The target is an EthD domain-containing protein from Herpotrichiellaceae.

Target sequence: MPYITMVAYPDTPTATFDEEYYVHKHLPMVFQQWEMYGLLDWKVIKFDKNPGDSRPYIAASYMTWNSAESFKTATATDSMVLMIEDLKNFSNIEPVFLNGSIIGSR

Starting minibinder: NELSPEDVEELLEIMKRRAKKIDSDDSLEVGFFLNSVKKKAGGNAPVVLLRLLEWFKEEGEIVAALTAVRFLKIVYKDDPDVVAKAEKVEKELQ

Predicted complex (target, then binder):
């Protein structure tokens, strides 16, 4: 069963987020490391601001895995630390994590 | 700059409260949390991270404890004392 993992970056007054690095450097490296474990694809969402100039998050990654076990296996490897240490190259934000199974689609 | 022993204990208590709000079975979330602890603790990061590793073990949070071991061994690979302490805890988890 496909499993979704999301990493979302809160929008705060001091937040910085380098979307070019994230899309062209970070996520390609993540895919290179984790494709062998069943990471199927990734997307990056850049969120629009709501009326009143508010948005909870600047951006998020949306990753599809062939299973939750694939995600658990991949993140239990040394490459997980490479991805964490890469954070300083694109953001000062502590991300939020939203993971789950797809329970409906068309 | 290094924190006083009192400030280390205060930081540790703050980090324990935050750790209770994350999914300790998600190695990636735990890893990002540990990285934020490293950033906040500065030069005291090995001490605080080793204390958190012991705490995860004591709480029975095995996934989080193993994640902390991996984090410490890779991030502090050039510090034999930190690596040795992380490896000791790893053996106790098995």
């Amino acid at each position: 069963m496909p499993y979704i993992t999301m990493v979302a970056y809160p929008d705060t007054p001091t937040a910085t987020f380098d979307e070019e690095y994230y899309v062209h450097k970070h996520l390609p490296m993540v895919f290179q490391q984790w494709e062998m474990y069943g990471l199927l694809d990734w997307k990056v969402i850049k969120f629009d601001k709501n009326p009143g100039d508010s948005r909870p998050y600047i951006a998020a990654s949306y990753m599809t895995w062939n299973s939750a076990e694939s995600f658990k296996t991949a993140t239990a490897t040394d490459s997980m630390v490479l991805m964490i240490e890469d954070l300083k190259n694109f953001s000062n934000i502590e991300p939020v994590f939203l993971n789950g199974s797809i329970i409906g689609s068309r | 700059n290094e924190l006083s022993p009192e400030d280390v204990e205060e930081l540790l208590e703050i980090m324990k409260r935050r750790a209770k709000k994350i999914d300790s079975d998600d190695s990636l979330e735990v890893g990002f949390f540990l990285n934020s602890v490293k950033k906040k603790a500065g030069g005291n990061a090995p001490v605080v991270l080793l204390r958190l590793l012991e705490w995860f073990k004591e709480e029975g949070e095995i996934v989080a404890a193993l994640t902390a071991v991996r984090f410490l061994k890779i991030v502090y690979k050039d510090d034999p004392d930190v690596v040795a302490k992380a490896e000791k805890v790893e053996k106790e988890l098995q």

All structures and binding outcomes here are computed predictions, and none has been measured experimentally.

## Mutant 1: R70->A

The substitution R70->A, in binder helix 4, leaves computed binding about the same. Arginine forms a salt bridge with target D78 and a hydrogen bond to the backbone of target A76, whereas alanine only grazes the surface. A new salt bridge from binder K38 to target E85 may help offset the loss. The starting design remains the current lead.

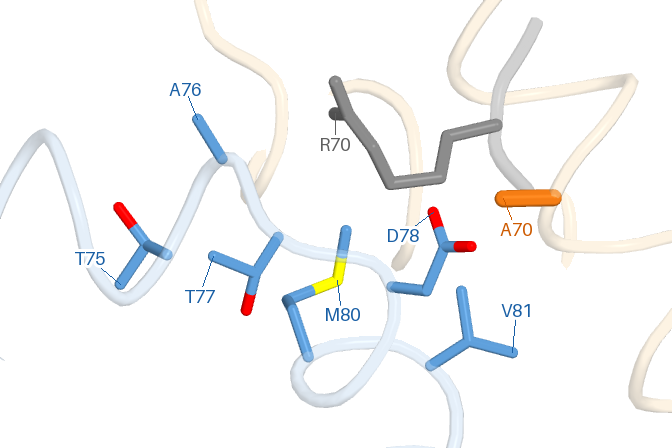
R70->A near target A76, T77 and D78, with the old side chain gray, the new one orange and target residues blue. Here and below, any dashes link polar atoms that lie close in one sampled model; some don't hold up in repeat predictions, and the text doesn't count them.

## Mutant 2: R18->K

With R18->K in helix 1, the mutant scores level with the current lead and is not kept. Arginine pairs with target E94, but the shorter lysine, though also positive, finds no lasting partner. That salt bridge appears to contribute little.

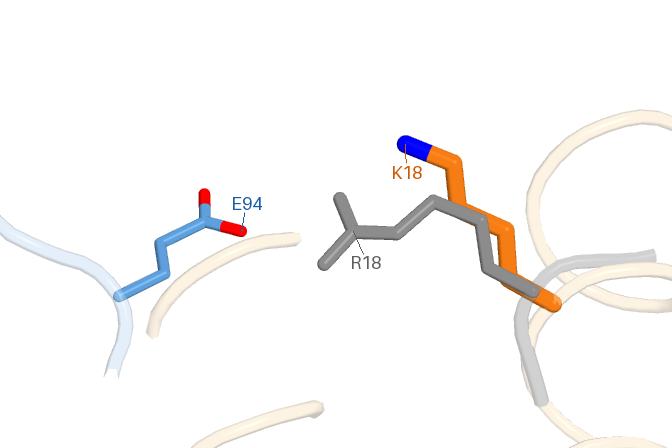
R18->K beside target E94.

## Mutant 3: E29->H

E29->H, in helix 2, is predicted to weaken binding and is dropped. Both glutamate and histidine rest against target F97. A negative charge gives way to a ring, but the contacts do not show why this is unfavorable.

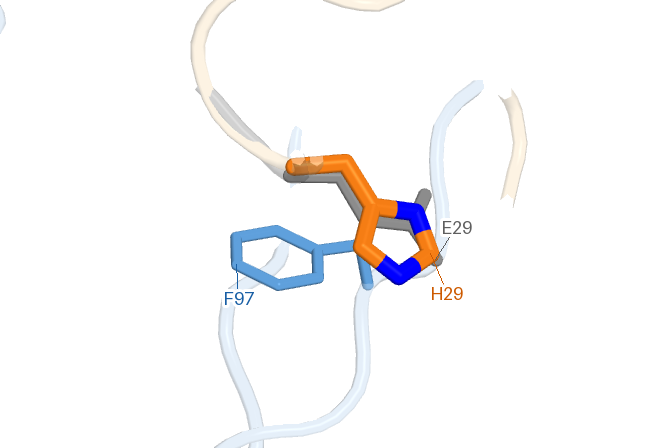
E29->H beside target F97.

## Mutant 4: S27->W

Computed binding goes down with S27->W in helix 2. Serine touches target T75, and tryptophan extends to A76 as well. However, binder D26 loses its contact with target F71 and its hydrogen bond to target N99. The bulky ring may shift how the binder sits, although the same losses carry no evident cost in mutant 1. Serine stays.

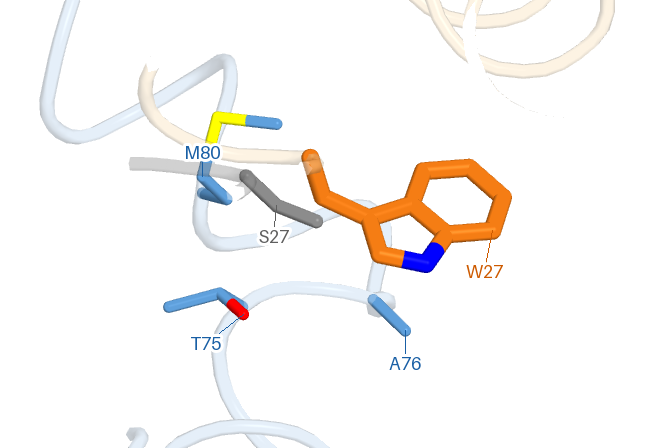
S27->W with target T75, A76 and M80.

## Mutant 5: E29->K and G31->Q

Combining E29->K and G31->Q in helix 2 gives a mutant that scores far below the current lead. Beforehand, E29 lies against target F97, and G31 just brushes target M80 and I84. Afterward, the binder cannot be placed reliably on the target. Charge reversal at 29 or a long polar side chain facing hydrophobic residues at 31 could be responsible, and neither is kept.

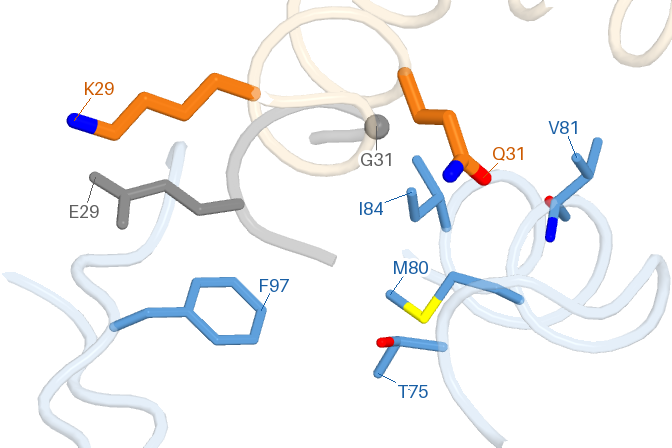
E29->K and G31->Q with target M80, V81, I84 and F97.

## Mutant 6: L28->I

L28->I, in helix 2, is predicted to weaken binding greatly and is discarded. Leucine nestles among target W34, F71, T75 and F97. Isoleucine exchanges W34 for M80, and binder R70 loses its salt bridge to target D78. Since the two side chains are the same size, shape is the likely cause: isoleucine branches next to the backbone and may fit this aromatic pocket poorly.

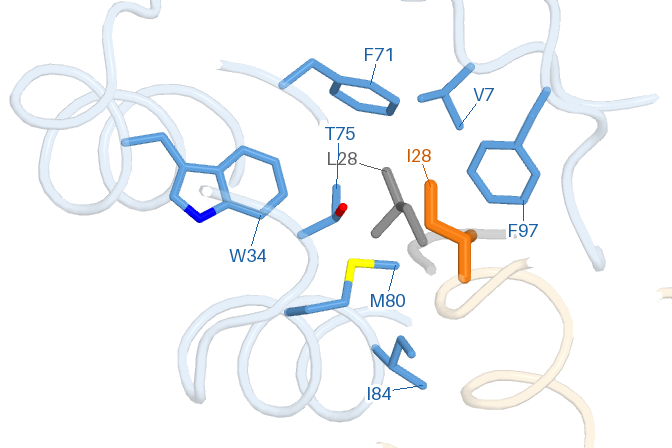
L28->I among target W34, F71, T75, M80 and F97.

## Mutant 7: R70->Q and I74->L

Together, R70->Q and I74->L in helix 4 lower computed binding, so the current lead stands. Glutamine hydrogen-bonds to target D78 and the backbone of A76 and T77, but lacks arginine's charge and packing. Leucine touches target D78 and V81, as isoleucine does. Because alanine is tolerated at 70, the missing salt bridge alone is an unconvincing explanation.

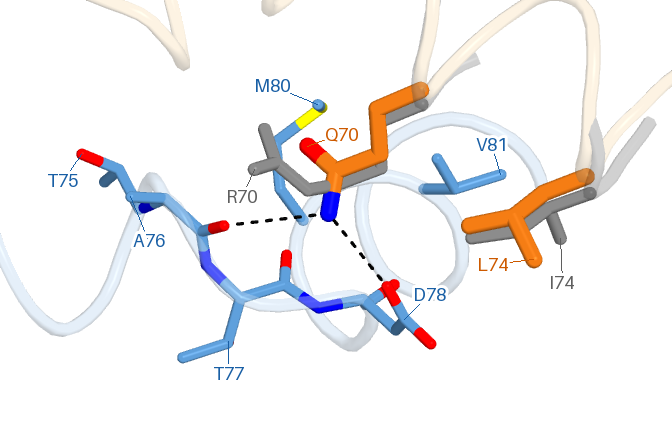
R70->Q and I74->L near target A76, T77, D78 and V81.

## Mutant 8: E29->W and S36->R

The helix 2 pair E29->W and S36->R scores below the current lead and is set aside. Tryptophan retains the contact with target F97. Arginine turns serine's contact with target E94 into a salt bridge, while binder R18 loses its own bridge to that residue. One ion pair may simply replace another, and the decline cannot be assigned to either substitution.

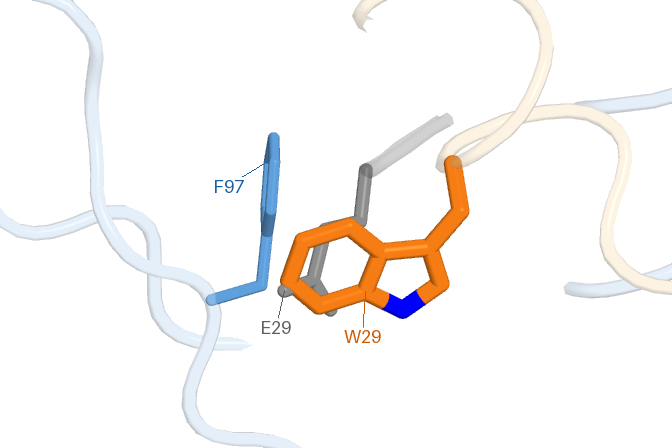
E29->W beside target F97.

## Mutant 9: S27->N

S27->N is predicted to strengthen binding. Asparagine preserves serine's contact with target T75 and adds a hydrogen bond to it. Its amide reaches farther than serine's hydroxyl without tryptophan's bulk, which plausibly suits this polar spot. In helix 4, binder R70 also gains contact with target V81, and binder V75 with target E85. This mutant becomes the current lead.

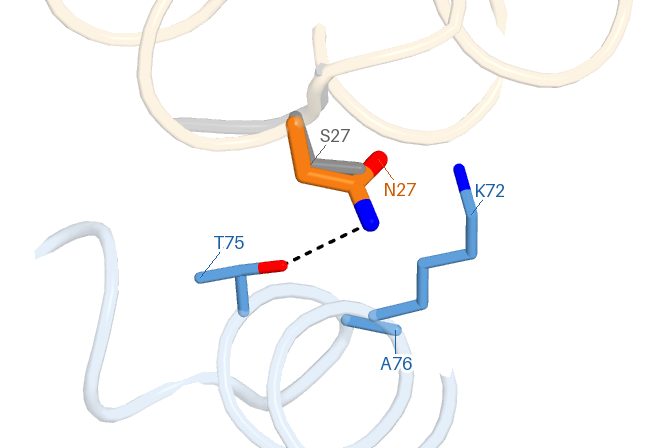
S27->N with target K72, T75 and A76.

## Mutant 10: I74->V

Computed binding holds steady with I74->V. Valine is one carbon smaller but still meets target D78 and V81, suggesting that isoleucine's extra reach is dispensable. The current lead retains I74.

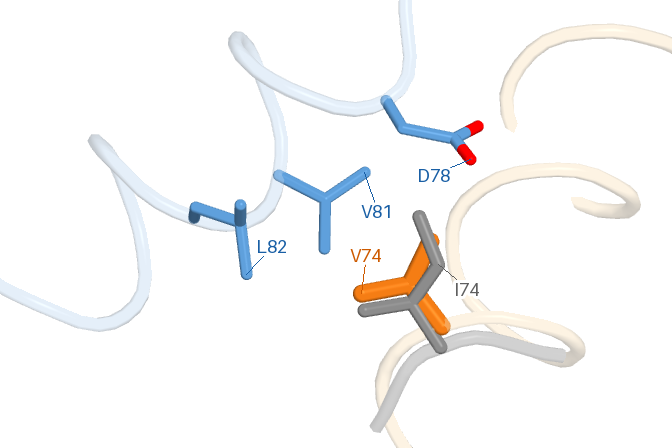
I74->V near target D78, V81 and L82.

## Mutant 11: N35->Y

With N35->Y in helix 2, computed binding goes up. Asparagine contacts only target I84, whereas tyrosine spreads over I84, E85 and L87 and hydrogen-bonds to the backbone of K88. A ring that covers hydrophobic surface and ends in a polar group seems well matched to the end of this target helix. Binder K38 also gains a salt bridge to target E85. Y35 joins N27 in the current lead.

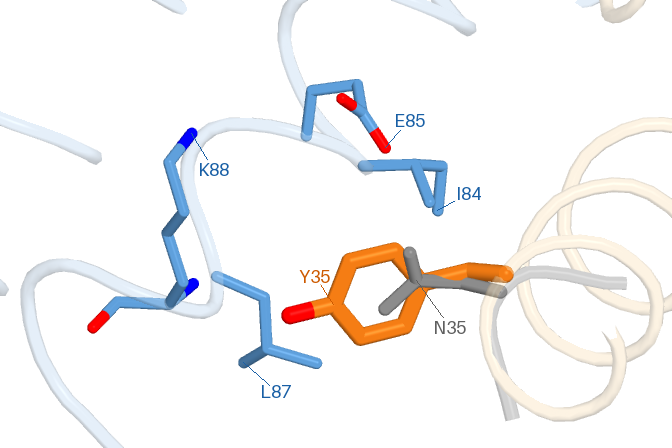
N35->Y with target I84, E85, L87 and K88.

## Mutant 12: N27->P

The N27->P mutant scores below the current lead. Asparagine here hydrogen-bonds to target T75 and the backbone of K72, and touches A76. Proline cannot donate hydrogen bonds and merely rests on T75, which probably contributes to the decline. N27 is retained.

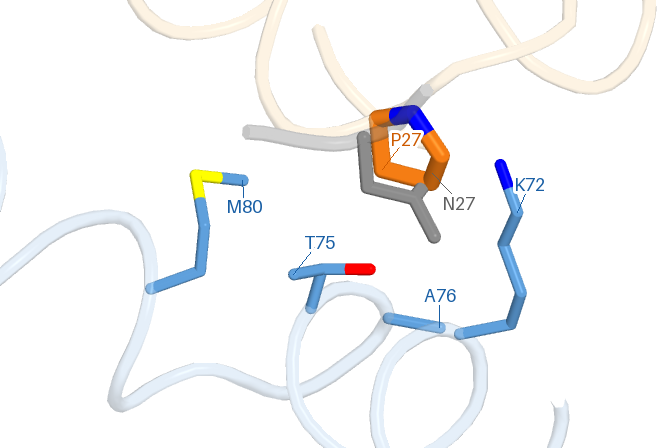
N27->P with target K72, T75 and A76.

## Mutant 13: R18->Y and K39->L

Pairing R18->Y in helix 1 with K39->L in helix 2 is predicted to weaken binding. R18 gives up its salt bridge to target E94, K39 its faint contact with target N92, and neither replacement engages the target consistently. Binder N27 also loses its hydrogen bond to target T75. The individual effects are unresolved, and both substitutions are dropped.

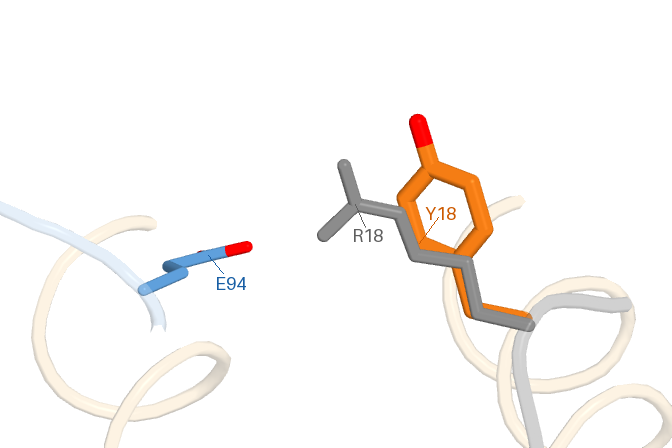
R18->Y beside target E94.

## Mutant 14: G31->T and F32->Y

G31->T and F32->Y, neighbors in helix 2, together score above the current lead. Where glycine hardly reaches the target, threonine sits against M80, V81 and I84. Tyrosine keeps phenylalanine's contacts with target I84, L87, P95 and F97 and adds E94. Fuller coverage of this largely hydrophobic patch may outweigh the hydrogen bonds lost by binder D26 and N27, though neither substitution can be credited alone. Both enter the current lead.

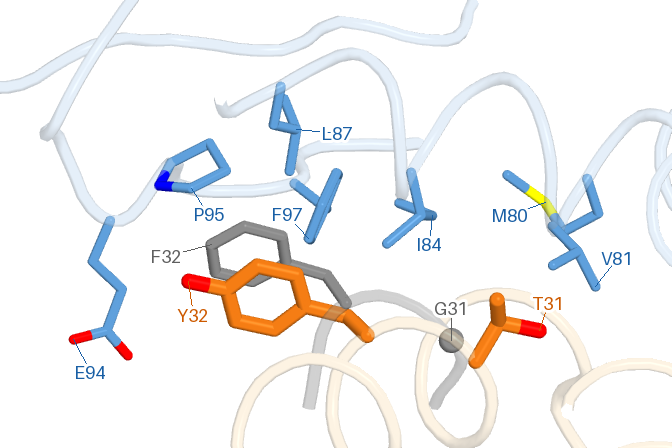
G31->T and F32->Y with target M80, V81, I84, L87, E94, P95 and F97.

## Mutant 15: L28->A and K38->L

Computed binding falls sharply with L28->A and K38->L in helix 2. In the current lead, L28 lies against target M80 and F97; alanine touches T75 and M80 but falls short of F97. Leucine at 38 abolishes the salt bridge to target E85, from which binder Y35 and V75 also withdraw. An underfilled pocket, the lost charge pair or both could be responsible. The mutant is discarded.

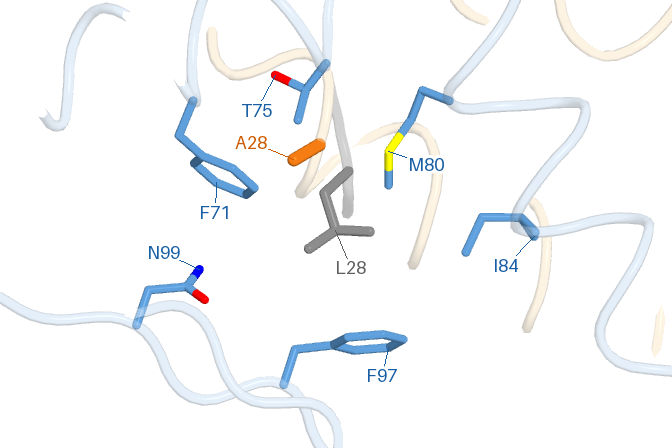
L28->A among target T75, M80 and F97.

## Mutant 16: I74->V and D78->K

I74->V combined with D78->K, in a binder loop, makes no appreciable difference to predicted binding. Valine maintains the contacts with target D78 and V81 and adds L82. Binder residue 78 has no stable target partner with either charge, which may be why the reversal is tolerated. Neither is carried forward.

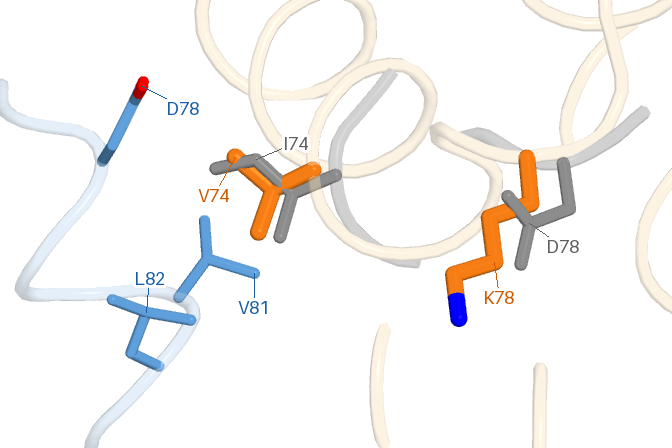
Binder I74->V and D78->K with target D78, V81 and L82.

## Mutant 17: L28->M

L28->M scores about even with the current lead, which keeps leucine. Methionine preserves the contacts with target M80 and F97 and also reaches target F71. Its flexible, unbranched chain may adapt to the pocket more readily than isoleucine does.

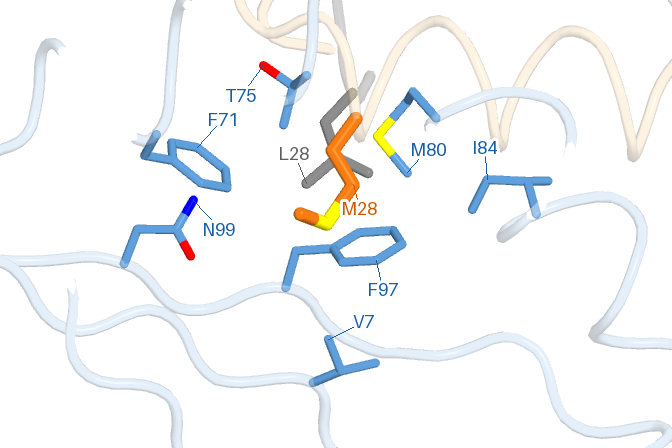
L28->M among target F71, M80 and F97.

## Mutant 18: T31->M and Y32->L

T31->M with Y32->L is predicted to weaken binding severely, and the pair is rejected. Methionine meets target M80, V81 and I84, just as threonine does. Leucine holds on to target I84 and F97 but loses L87, E94 and P95. Removing the broad aromatic ring is a plausible cause, although crowding by methionine cannot be excluded.

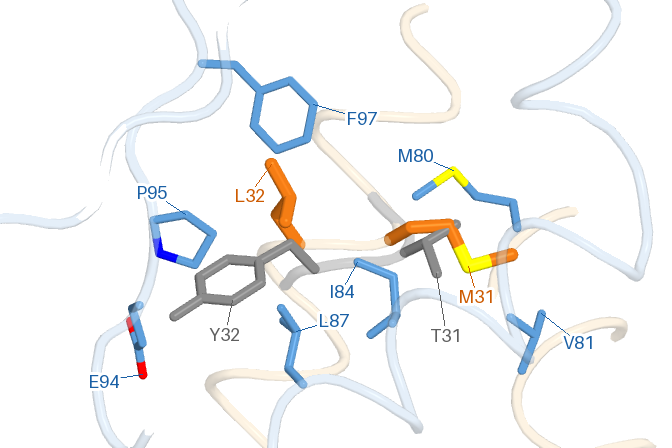
T31->M and Y32->L with target M80, V81, I84, L87, E94, P95 and F97.

## The final design

The best design is mutant 14, which carries S27->N, G31->T, F32->Y and N35->Y. It scores far above the starting design, and its interface is predicted with confidence.

Final sequence: NELSPEDVEELLEIMKRRAKKIDSDDNLEVTYFLYSVKKKAGGNAPVVLLRLLEWFKEEGEIVAALTAVRFLKIVYKDDPDVVAKAEKVEKELQ

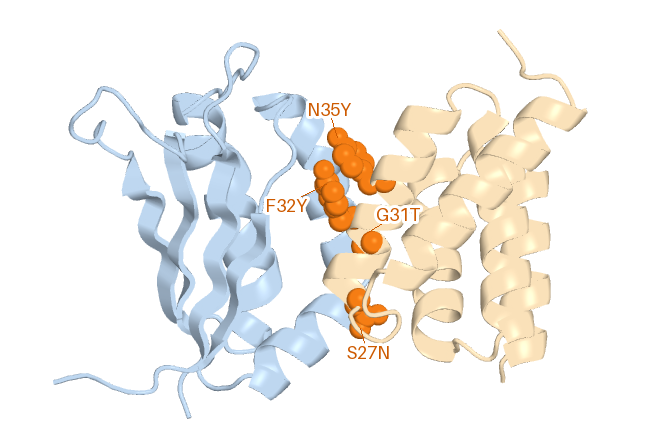
The final complex, with the target pale blue, the binder pale orange and side chains that differ from the start as orange spheres.

The predictions favor a binder whose helix 2 covers the hydrophobic surface formed by target M80, V81, I84, L87, P95 and F97. They prefer leucine or methionine at 28, threonine at 31 together with tyrosine at 32, and tyrosine at 35, where packing combines with a backbone hydrogen bond. At the edges, asparagine at 27 suits target T75 and A76, and binder K38 pairs with target E85. Binder helix 4 lends support through R70, F71, I74 and V75, with alanine tolerated at 70 and valine at 74.

The predictions disfavor isoleucine at 28, tryptophan or proline at 27, and histidine at 29; every mutant that replaces E29 scores lower. Paired substitutions also suggest, less directly, avoiding alanine at 28, long side chains at 31, loss of the ring at 32 and loss of the charge at 38.